# Single and Paired Substitutions in a Two-Helix Minibinder Against SYNPCC7002_A1983

The target is the nucleotide-binding protein SYNPCC7002_A1983 from Picosynechococcus sp.; the sequence used may be one domain of it. The binder is a 65-residue minibinder.

Target sequence: MASTNSFDVVSDFDRQEVVNTIDQALRDINTRYDLKDTKTTIELGENTITINTASDFTLDAVQTILVTKAVKRNLSPKLFDYGEAESASGGRVRQVITLRQGISKDDAKKITKMVKTDFKKVQASIQGDAVRISSKSKDDLQAVMQAVRDLDFPMPIQFTNYR
Starting design: SQEARIAADREQLAEYRRMIEEVEGRLRSGVGLTAQKFYILKEYLEFLIHMFEKSERKNAAVLAE

Modelled complex:
């Protein structure tokens, strides 16, 4: 008599960790010889990060520092959806990064279709901005986790709410 | 020299790719509770490769002028 097991596929992040990431990045930027005089700002909005910096070259360095600090805080690099770098006043460069959150309906359908096709004993259902996966087989659930990772989505993926 | 820079860049990219292969090996083996951390590390290495290649494209464009 096997009980049903489940987990949720989500794409989420802790906003405080993003705040902390930005703070650490700015400290590095303010101490690096090549960046300290660039007057670089990194500002957190509702679902965006806005970088203003001296040049396209320094923008690349700032992005690398930001992602490096994020990874150290267990934030996926896929969290960051980079907009086009734009010219700003004074010959500066500005870029808006959108923070990815939630699983879109189209991506959720991709997951449910894959499960239905490849995992006959596994149920998948769309639950708002998440996907619930359930089965009597724990081995099948682990295989679904790997299959979801193999789809290589552009946003971060976490598996949570184990039951 | 330019040739020395190109060789160093190729070695750095090769090192990132070797690190990705090691991470993928650990993920396939299922070792430890840190699978998510190793997946984030793989994504980070892929990001670093991307930024390195972006830098090379910018340098090539400058030299072609």
């Amino acid at each position: 008599m096997a009980s049903t097991n489940s987990f949720d596929v989500v794409s989420d992040f802790d906003r405080q960790e993003v705040v902390n990431t930005i703070d650490q990045a700015l400290r590095d930027i303010n101490t690096r010889y090549d960046l300290k005089d660039t007057k670089t700002t990194i500002e957190l909005g509702e679902n965006t990060i806005t970088i203003n910096t001296a040049s396209d070259f320094t923008l690349d360095a700032v992005q690398t520092i930001l992602v490096t600090k994020a990874v150290k805080r267990n934030l996926s690099p896929k969290l960051f959806d980079y907009g086009e770098a734009e010219s700003a006043s004074g010959g500066r460069v500005r870029q808006v990064i959108t923070l990815r959150q939630g699983i879109s309906k189209d991506d959720a359908k991709k997951i449910t279709k894959m499960v239905k096709t490849d995992f006959k004993k596994v149920q998948a259902s769309i639950q708002g901005d998440a996907v619930r996966i359930s089965s009597k087989s724990k081995d099948d659930l682990q295989a679904v986790m790997q299959a979801v990772r193999d789809l290589d989505f552009p946003m971060p993926i976490q598996f949570t709410n184990y039951r | 020299s330019q040739e020395a820079r190109i060789a160093a860049d190729r070695e750095q990219l090769a090192e990132y790719r070797r690190m990705i292969e090691e991470v993928e090996g650990r993920l396939r083996s299922g070792v430890g509770l840190t699978a998510q951390k190793f997946y984030i590390l793989k994504e980070y290495l892929e990001f670093l490769i991307h930024m390195f290649e972006k830098s090379e494209r910018k340098n090539a464009a400058v030299l072609a002028e």

Every structure and every effect on binding described here is computed with a structure prediction model; none is measured.

In the starting design, helix 2 of the binder supplies the contacts. It lies along a target helix that is acidic at one end (Asp56, Asp60) and has a more hydrophobic stretch beyond (Thr64, Val67, Thr68, Val71). Next come a loop (Asn74, Leu75, Ser76) and the start of another helix (Pro77, Lys78), with Arg149 to the side. Binder residues Ile40, Tyr44 and Phe47 cover the hydrophobic stretch, Glu43 faces Ser76 and Lys78, and Lys54 and Lys58 face the acidic end. Each design below is compared with the baseline, the best design so far.

## 1. Glu43Trp

Glu43, on binder helix 2, hydrogen-bonds to target Ser76, rests against Pro77 and Lys78, and forms a salt bridge with Lys78. Replacing it with Trp is predicted to weaken binding by a large margin, so the baseline is unchanged. The model finds no placement of Trp43 that it trusts. A likely reason is that a bulky, uncharged ring cannot replace the negative charge facing Lys78.

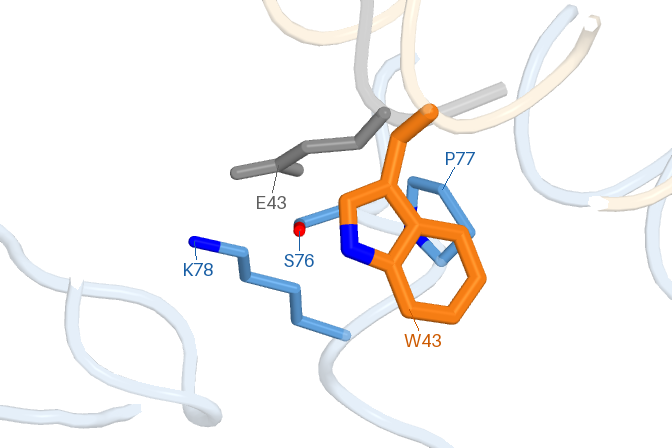
Close-up of Glu43Trp, with the old side chain in gray, the new one in orange and target residues Ser76, Pro77 and Lys78 in blue. These views use one predicted model apiece and draw its polar contacts as dashes; the discussion ignores those that don't recur across predictions.

## 2. Lys54Val

Lys54 lies toward the end of helix 2, against target Asp60, with which it forms a salt bridge. The Val substitution is predicted to be neutral and is not carried forward. Val54 has only slight contact with Asp60. The lost charge pair apparently contributes little to the prediction, perhaps because Lys58 also faces Asp60.

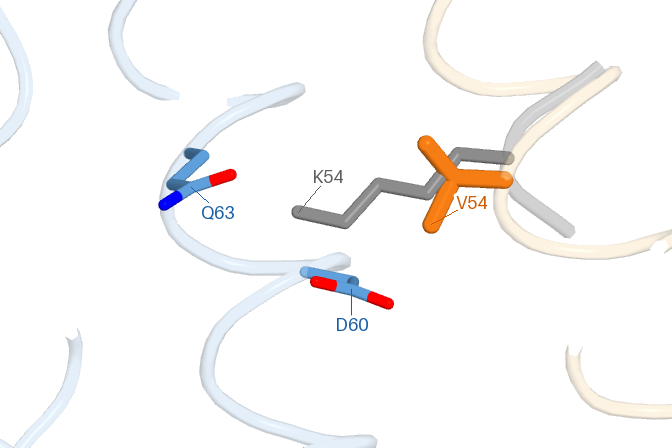
Close-up of Lys54Val, with target residues Asp60 and Gln63.

## 3. Lys54Arg

The same lysine, still paired with target Asp60, is here exchanged for arginine, which keeps the positive charge. The design is predicted to bind about as well as the baseline, which stays in place. Arg54 keeps the salt bridge and adds a hydrogen bond to target Gln63, while Ile40 loses its contact with Leu75. The extra polar contact brings no visible gain; the positive charge was already there.

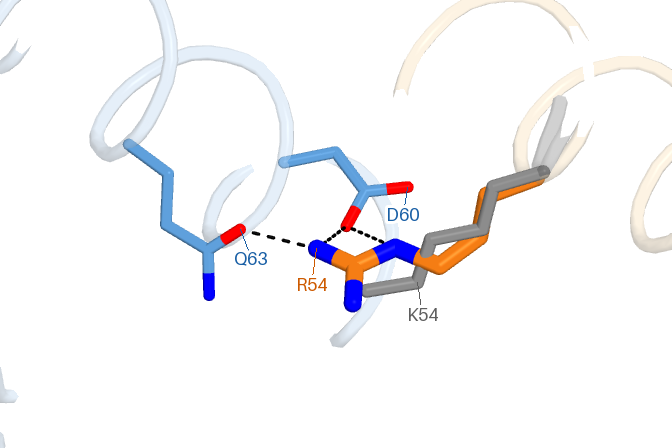
Close-up of Lys54Arg, with target residues Asp60 and Gln63.

## 4. Ile40Arg and Glu43Tyr

Two neighboring helix 2 positions change together. Ile40 sits against target Val71, Asn74, Leu75 and Ser76; Glu43 makes the Ser76 and Lys78 contacts described above. The pair is a far poorer predicted binder, and neither substitution is kept. Neither new side chain has a reliable modeled position. Arg40 puts a charge where a hydrophobic residue met Val71, and Tyr43 removes the charge facing Lys78; either could be harmful, and this design cannot separate them.

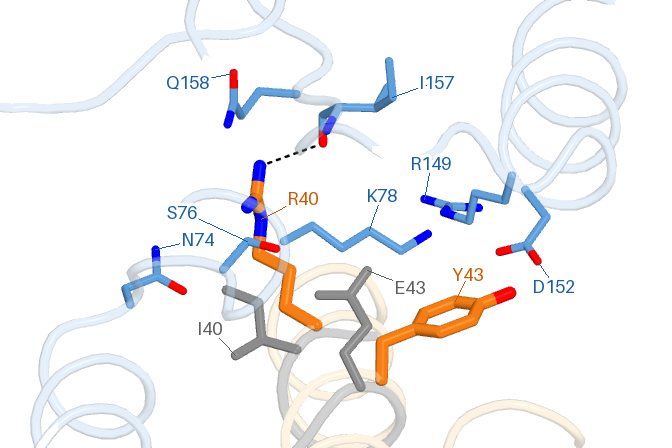
Close-up of Ile40Arg and Glu43Tyr, with target residues including Asn74, Ser76, Lys78, Arg149 and Asp152.

## 5. Gln36Glu

Gln36, near the start of helix 2, hydrogen-bonds to target Arg149. Glu is similar in size but negatively charged. Predicted binding does not change appreciably, and Gln36 remains in the baseline. Glu36 has only faint contact with Arg149 and Gln158. An opposite charge should suit Arg149, but no salt bridge is modeled, which may be why nothing is gained.

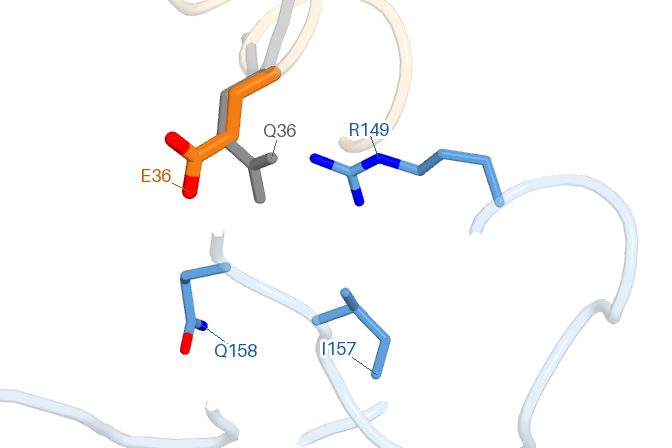
Close-up of Gln36Glu, with target residues Arg149, Ile157 and Gln158.

## 6. Lys37Tyr

Lys37, one residue along, makes no more than marginal contact with target Asn74. Tyr brings an aromatic ring in place of a flexible charged chain. The substitution is predicted to be neutral, and the baseline stands. Tyr37 has no lasting contact with the target, so the position probably lies at the margin of the interface.

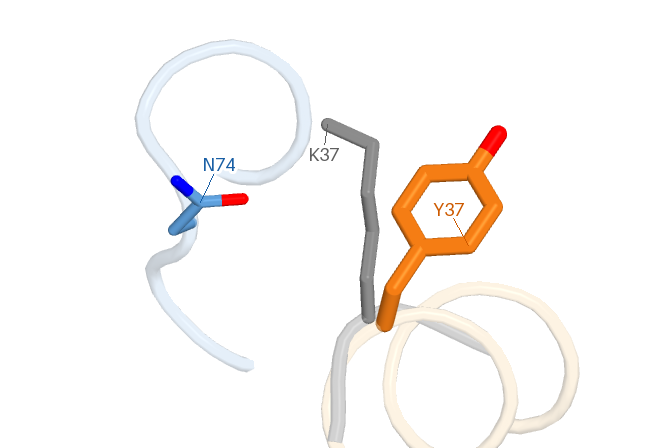
Close-up of Lys37Tyr, with target residue Asn74.

## 7. Ile40Val

Ile40 is tested alone here, with a side chain that is shorter but still hydrophobic. In the baseline it touches target Val71, Asn74, Leu75 and Ser76. Val is predicted to leave binding essentially unchanged, and Ile40 is retained. Val40 still rests against Val71 and Ser76 but no longer reaches Asn74 or Leu75. Keeping a hydrophobic group beside Val71 may be enough.

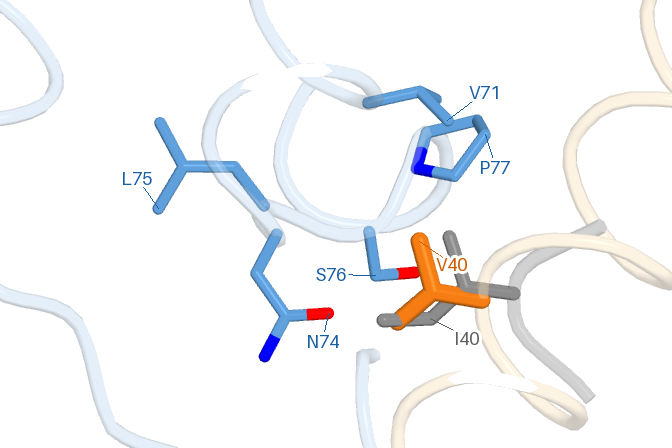
Close-up of Ile40Val, with target residues Val71, Asn74, Leu75, Ser76 and Pro77.

## 8. Lys58Asn

Lys58, near the end of helix 2, forms salt bridges with target Asp56 and Asp60. Asn is shorter and uncharged. This design, too, is predicted to match the baseline, which is not replaced. Asn58 has no stable contact with the target. Both salt bridges go at no clear cost, possibly because Lys54 still offers a positive charge to Asp60.

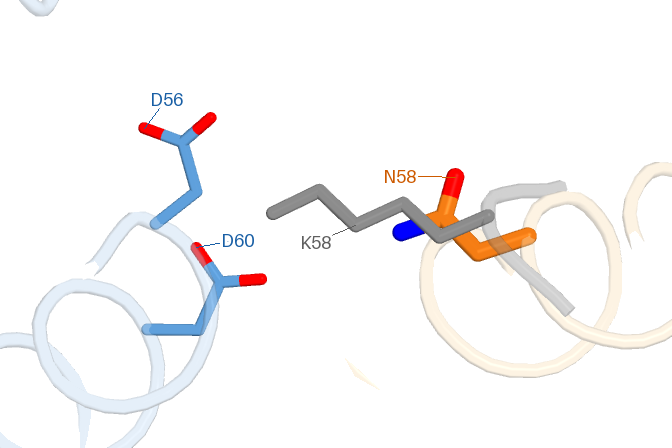
Close-up of Lys58Asn, with target residues Asp56 and Asp60.

## 9. Phe47Leu

Phe47, in the middle of helix 2, presses its ring against target Thr64 and Val67. Leu is also hydrophobic but smaller and not aromatic. The substitution is predicted to be strongly deleterious and is dropped. Leu47 keeps Val67 but loses Thr64, and farther along the helix Met51 and Lys54 lose their contacts with Asp60. The smaller side chain probably fills this part of the surface less well.

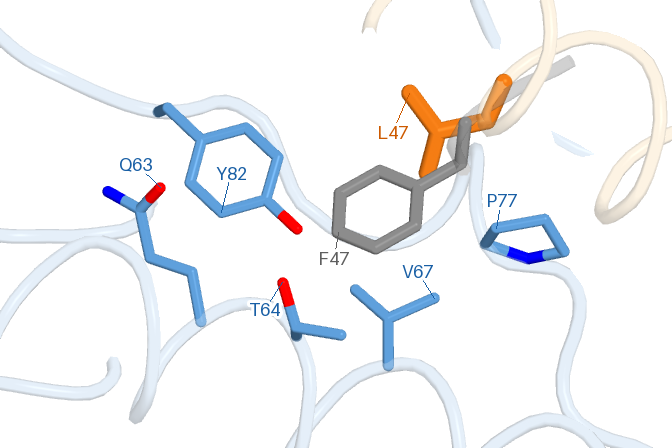
Close-up of Phe47Leu, with target residues Gln63, Thr64, Val67, Pro77 and Tyr82.

## 10. Gln2Arg

Gln2, at the start of binder helix 1, has no steady contact with the target. Arg adds length and a positive charge. Predicted binding stays level, and the baseline keeps Gln2. Arg2 does not establish contact either, which fits the absence of an effect.

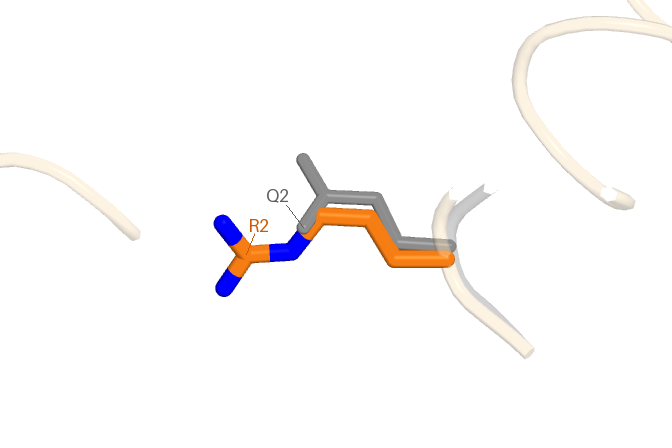
Close-up of Gln2Arg, with no target residue near enough to be drawn.

## 11. Gln36Arg and Lys58Arg

This design changes both ends of helix 2: Gln36, hydrogen-bonded to target Arg149, and Lys58, in salt bridges with Asp56 and Asp60. The pair is predicted to be neutral, and neither substitution is adopted. Arg36 turns to a hydrogen bond with the backbone of Asn74. Arg58 keeps Asp60, loses Asp56 and lies against Phe57. Contacts are exchanged rather than clearly added, which may explain the even result.

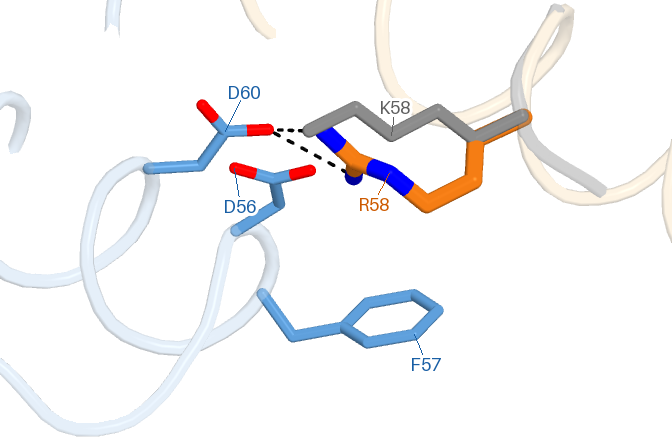
Close-up of Lys58Arg, with target residues Asp56, Phe57 and Asp60.

## 12. Lys37Arg

Lys37, with its marginal contact to target Asn74, is replaced by another positively charged residue. The outcome is predicted to be indistinguishable from the baseline, which carries on unaltered. Arg37 has the same slight contact with Asn74, so with charge and contact both preserved, little change would be expected.

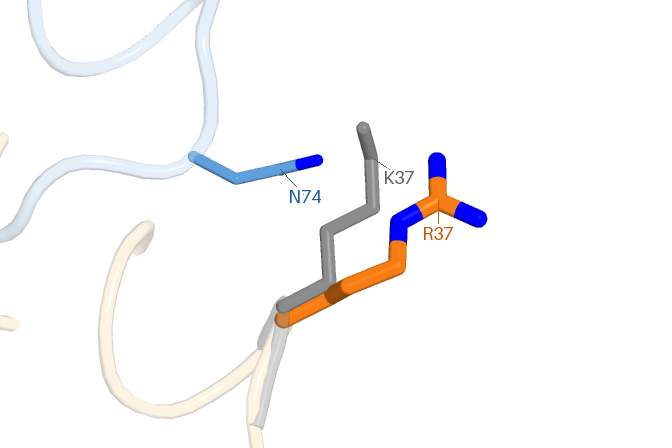
Close-up of Lys37Arg, with target residue Asn74.

## 13. Ala35Glu and Glu46Arg

Neither Ala35 nor Glu46, both on helix 2, has steady contact with the target. One substitution adds a negative charge and the other reverses one. Together they are predicted to have no clear effect, and they are set aside. Glu35 stays out of contact. Arg46 forms a salt bridge with target Asp152 but comes near the like charge of Lys78, while Glu43 loses its hydrogen bond to Ser76 and nears Asp152. These favorable and unfavorable changes may offset one another.

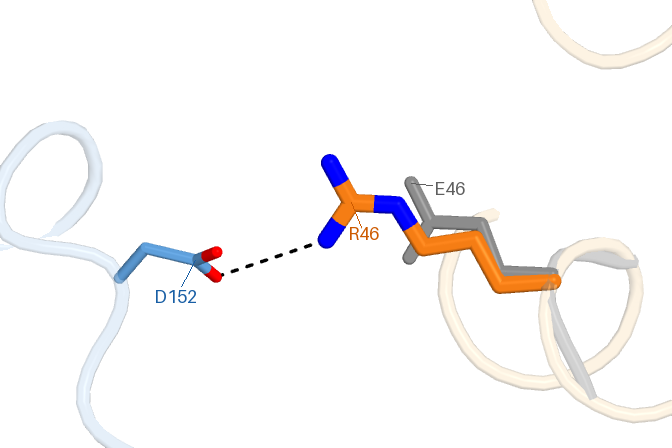
Close-up of Glu46Arg, with target residue Asp152.

## 14. Tyr39Gln

Tyr39, on helix 2, lies against target Arg149. Gln is smaller, polar and not aromatic. The substitution is predicted to strengthen binding, and Tyr39Gln enters the baseline. Gln39 has only light contact with Arg149, so the gain comes despite a reduced contact. The listed contacts do not explain it.

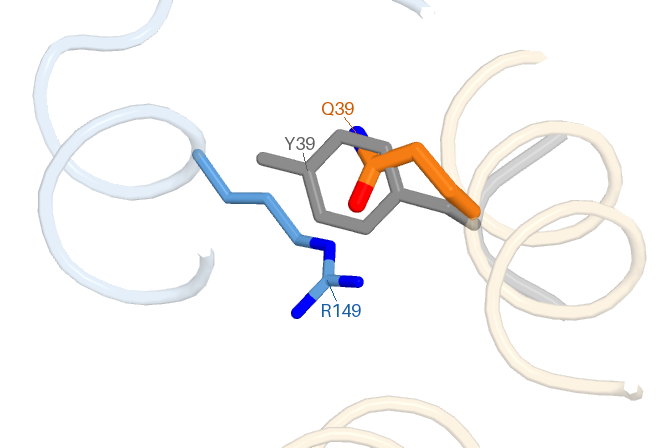
Close-up of Tyr39Gln, with target residue Arg149.

## 15. Gln36Arg

In the updated baseline, Gln36 no longer bonds to Arg149 and has just a light contact with target Gln158. Arg is now tested here by itself. It is predicted to be neutral, so Gln36 stays. Arg36 again hydrogen-bonds to the backbone of Asn74. One polar contact at the rim of the interface may simply add too little to register.

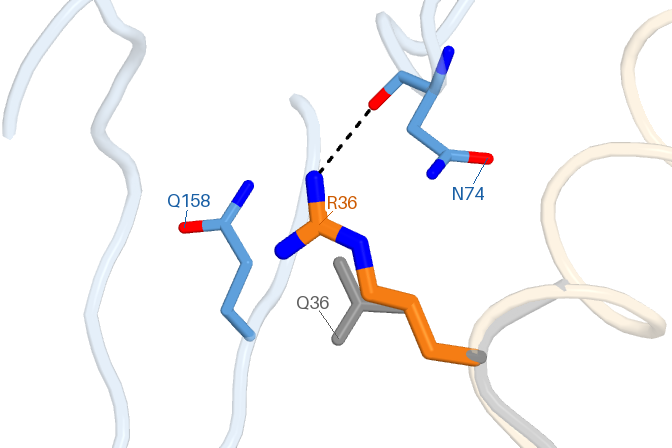
Close-up of Gln36Arg, with target residues Asn74 and Gln158.

## 16. Asp9Ile

Asp9 is on helix 1 and has no steady contact with the target. Ile replaces its negative charge with a hydrophobic side chain. The result is a better predicted binder, and Asp9Ile joins Tyr39Gln in the baseline. Ile9 makes no steady contact in this model either, so direct contacts leave the improvement unexplained.

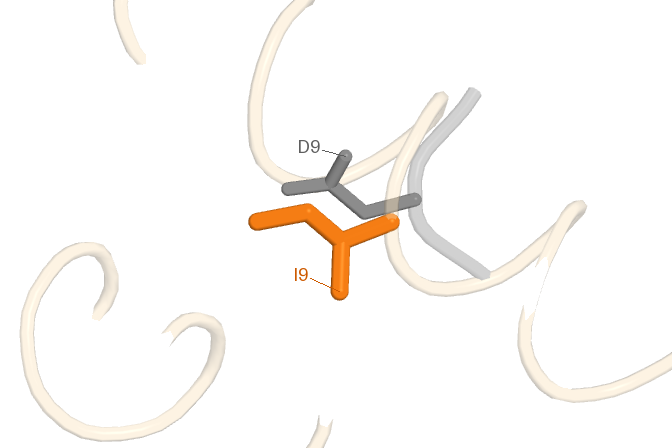
Close-up of Asp9Ile, with no target residue near enough to be drawn.

## 17. Phe47Leu

Phe47, still against target Thr64 and Val67, is replaced by Leu once more, now in the baseline carrying Tyr39Gln and Asp9Ile. Binding is again predicted to be greatly impaired, and Phe47 is kept. As before, Leu47 holds only Val67, and Met51 and Lys54 lose Asp60. The need for a large aromatic side chain seems not to depend on the two adopted substitutions.

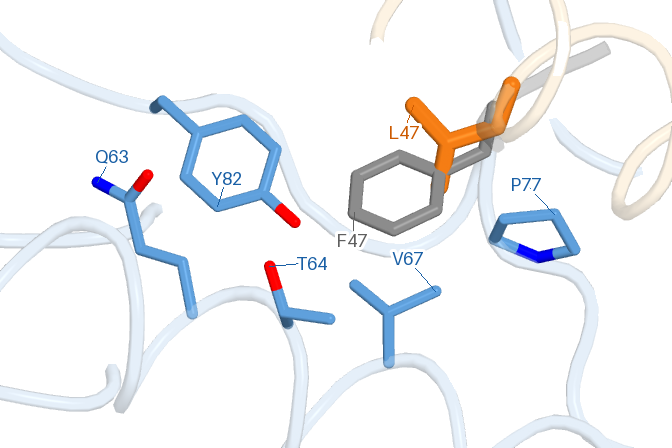
Close-up of Phe47Leu, with target residues Gln63, Thr64, Val67, Pro77 and Tyr82.

## 18. Glu43Leu

In the current baseline, Glu43 hydrogen-bonds to target Ser76 and rests against Pro77 and Lys78. Leu is close in size but carries no charge. The substitution is predicted to impair binding, plainly though not drastically, and is rejected. Leu43 still covers Pro77 and Lys78 but cannot make the hydrogen bond. Elsewhere Lys58 gains Phe57, Leu27 loses Arg149 and Ile40 loses Ser76. Losing the negative charge near Lys78 is a plausible cause.

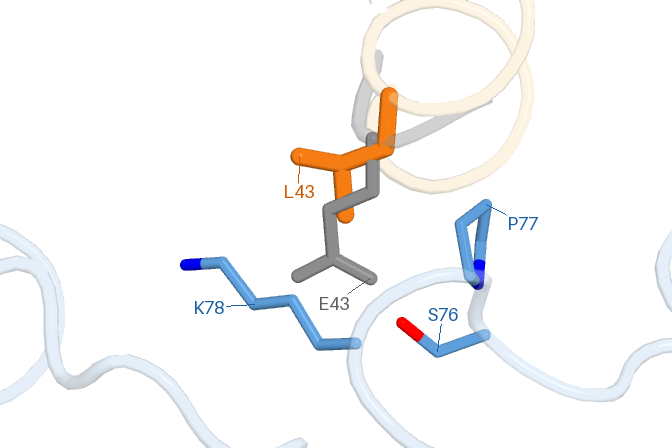
Close-up of Glu43Leu, with target residues Ser76, Pro77 and Lys78.

## 19. Glu24Arg and Lys58Arg

Glu24, on helix 1, has no steady contact with the target; Lys58 forms a salt bridge with Asp60. The pair is predicted to improve binding, and both substitutions enter the baseline. Arg24 remains out of contact and Arg58 keeps the salt bridge. Ala8, Ile9 and Gln12 now lie against target Phe57, while Leu27 loses Arg149 and Lys54 keeps only its charge pairing with Asp60. The new helix 1 contacts may contribute, but the gain cannot be assigned to either substitution.

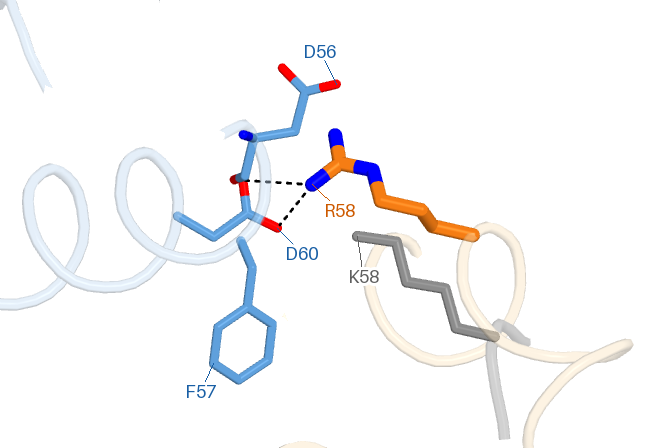
Close-up of Lys58Arg, with target residues Asp56, Phe57 and Asp60.

## The best design

The overall best design combines Tyr39Gln, Asp9Ile, Glu24Arg and Lys58Arg, and is predicted to bind far more strongly than the starting design.

Best design: SQEARIAAIREQLAEYRRMIEEVRGRLRSGVGLTAQKFQILKEYLEFLIHMFEKSERRNAAVLAE

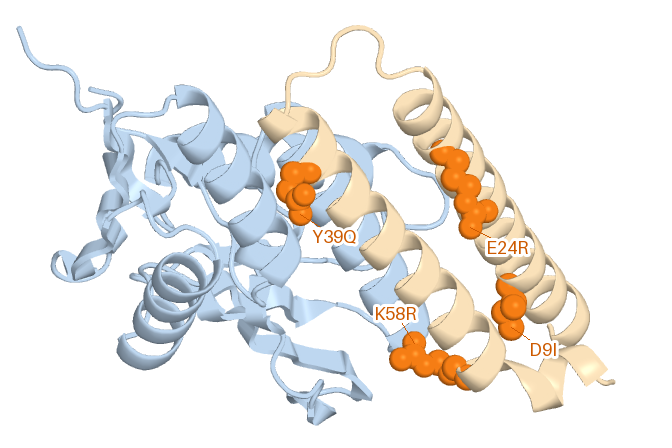
The whole final complex, with the target in pale blue, the binder in pale orange and the side chains that differ from the start as orange spheres.

## What this target wants from a binder

The predictions favor a large aromatic residue at binder position 47, against target Thr64 and Val67; Leu is strongly unfavorable there in both baselines. They also favor Glu at 43, facing Ser76 and Lys78. Trp and Leu are both predicted to be worse, and Tyr fails in a pair that leaves its own share unknown.

Position 40 suits an aliphatic side chain beside Val71: Ile and Val perform alike, while Arg is doubtful, having been tried only alongside Glu43Tyr. Tyr44 touches Val67, Thr68 and Val71 but was never varied, so its importance is only inferred.

Toward the acidic end, positive charge at 54 and 58 suits Asp60, yet neither position needs it on its own, since Lys54Val and Lys58Asn are both neutral. Positions 36 and 37 tolerate every change tried.

Gln at 39 and Ile at 9 are favored for reasons the contacts do not show. Arg at 24 and 58 helps as a pair; Lys58Arg was neutral earlier alongside Gln36Arg, in a different baseline. In the best design, helix 1 also meets Phe57, Thr64 and Arg32, so contacts from both helices are worth keeping. Above all, the predictions advise against shrinking Phe47 or removing the charge of Glu43.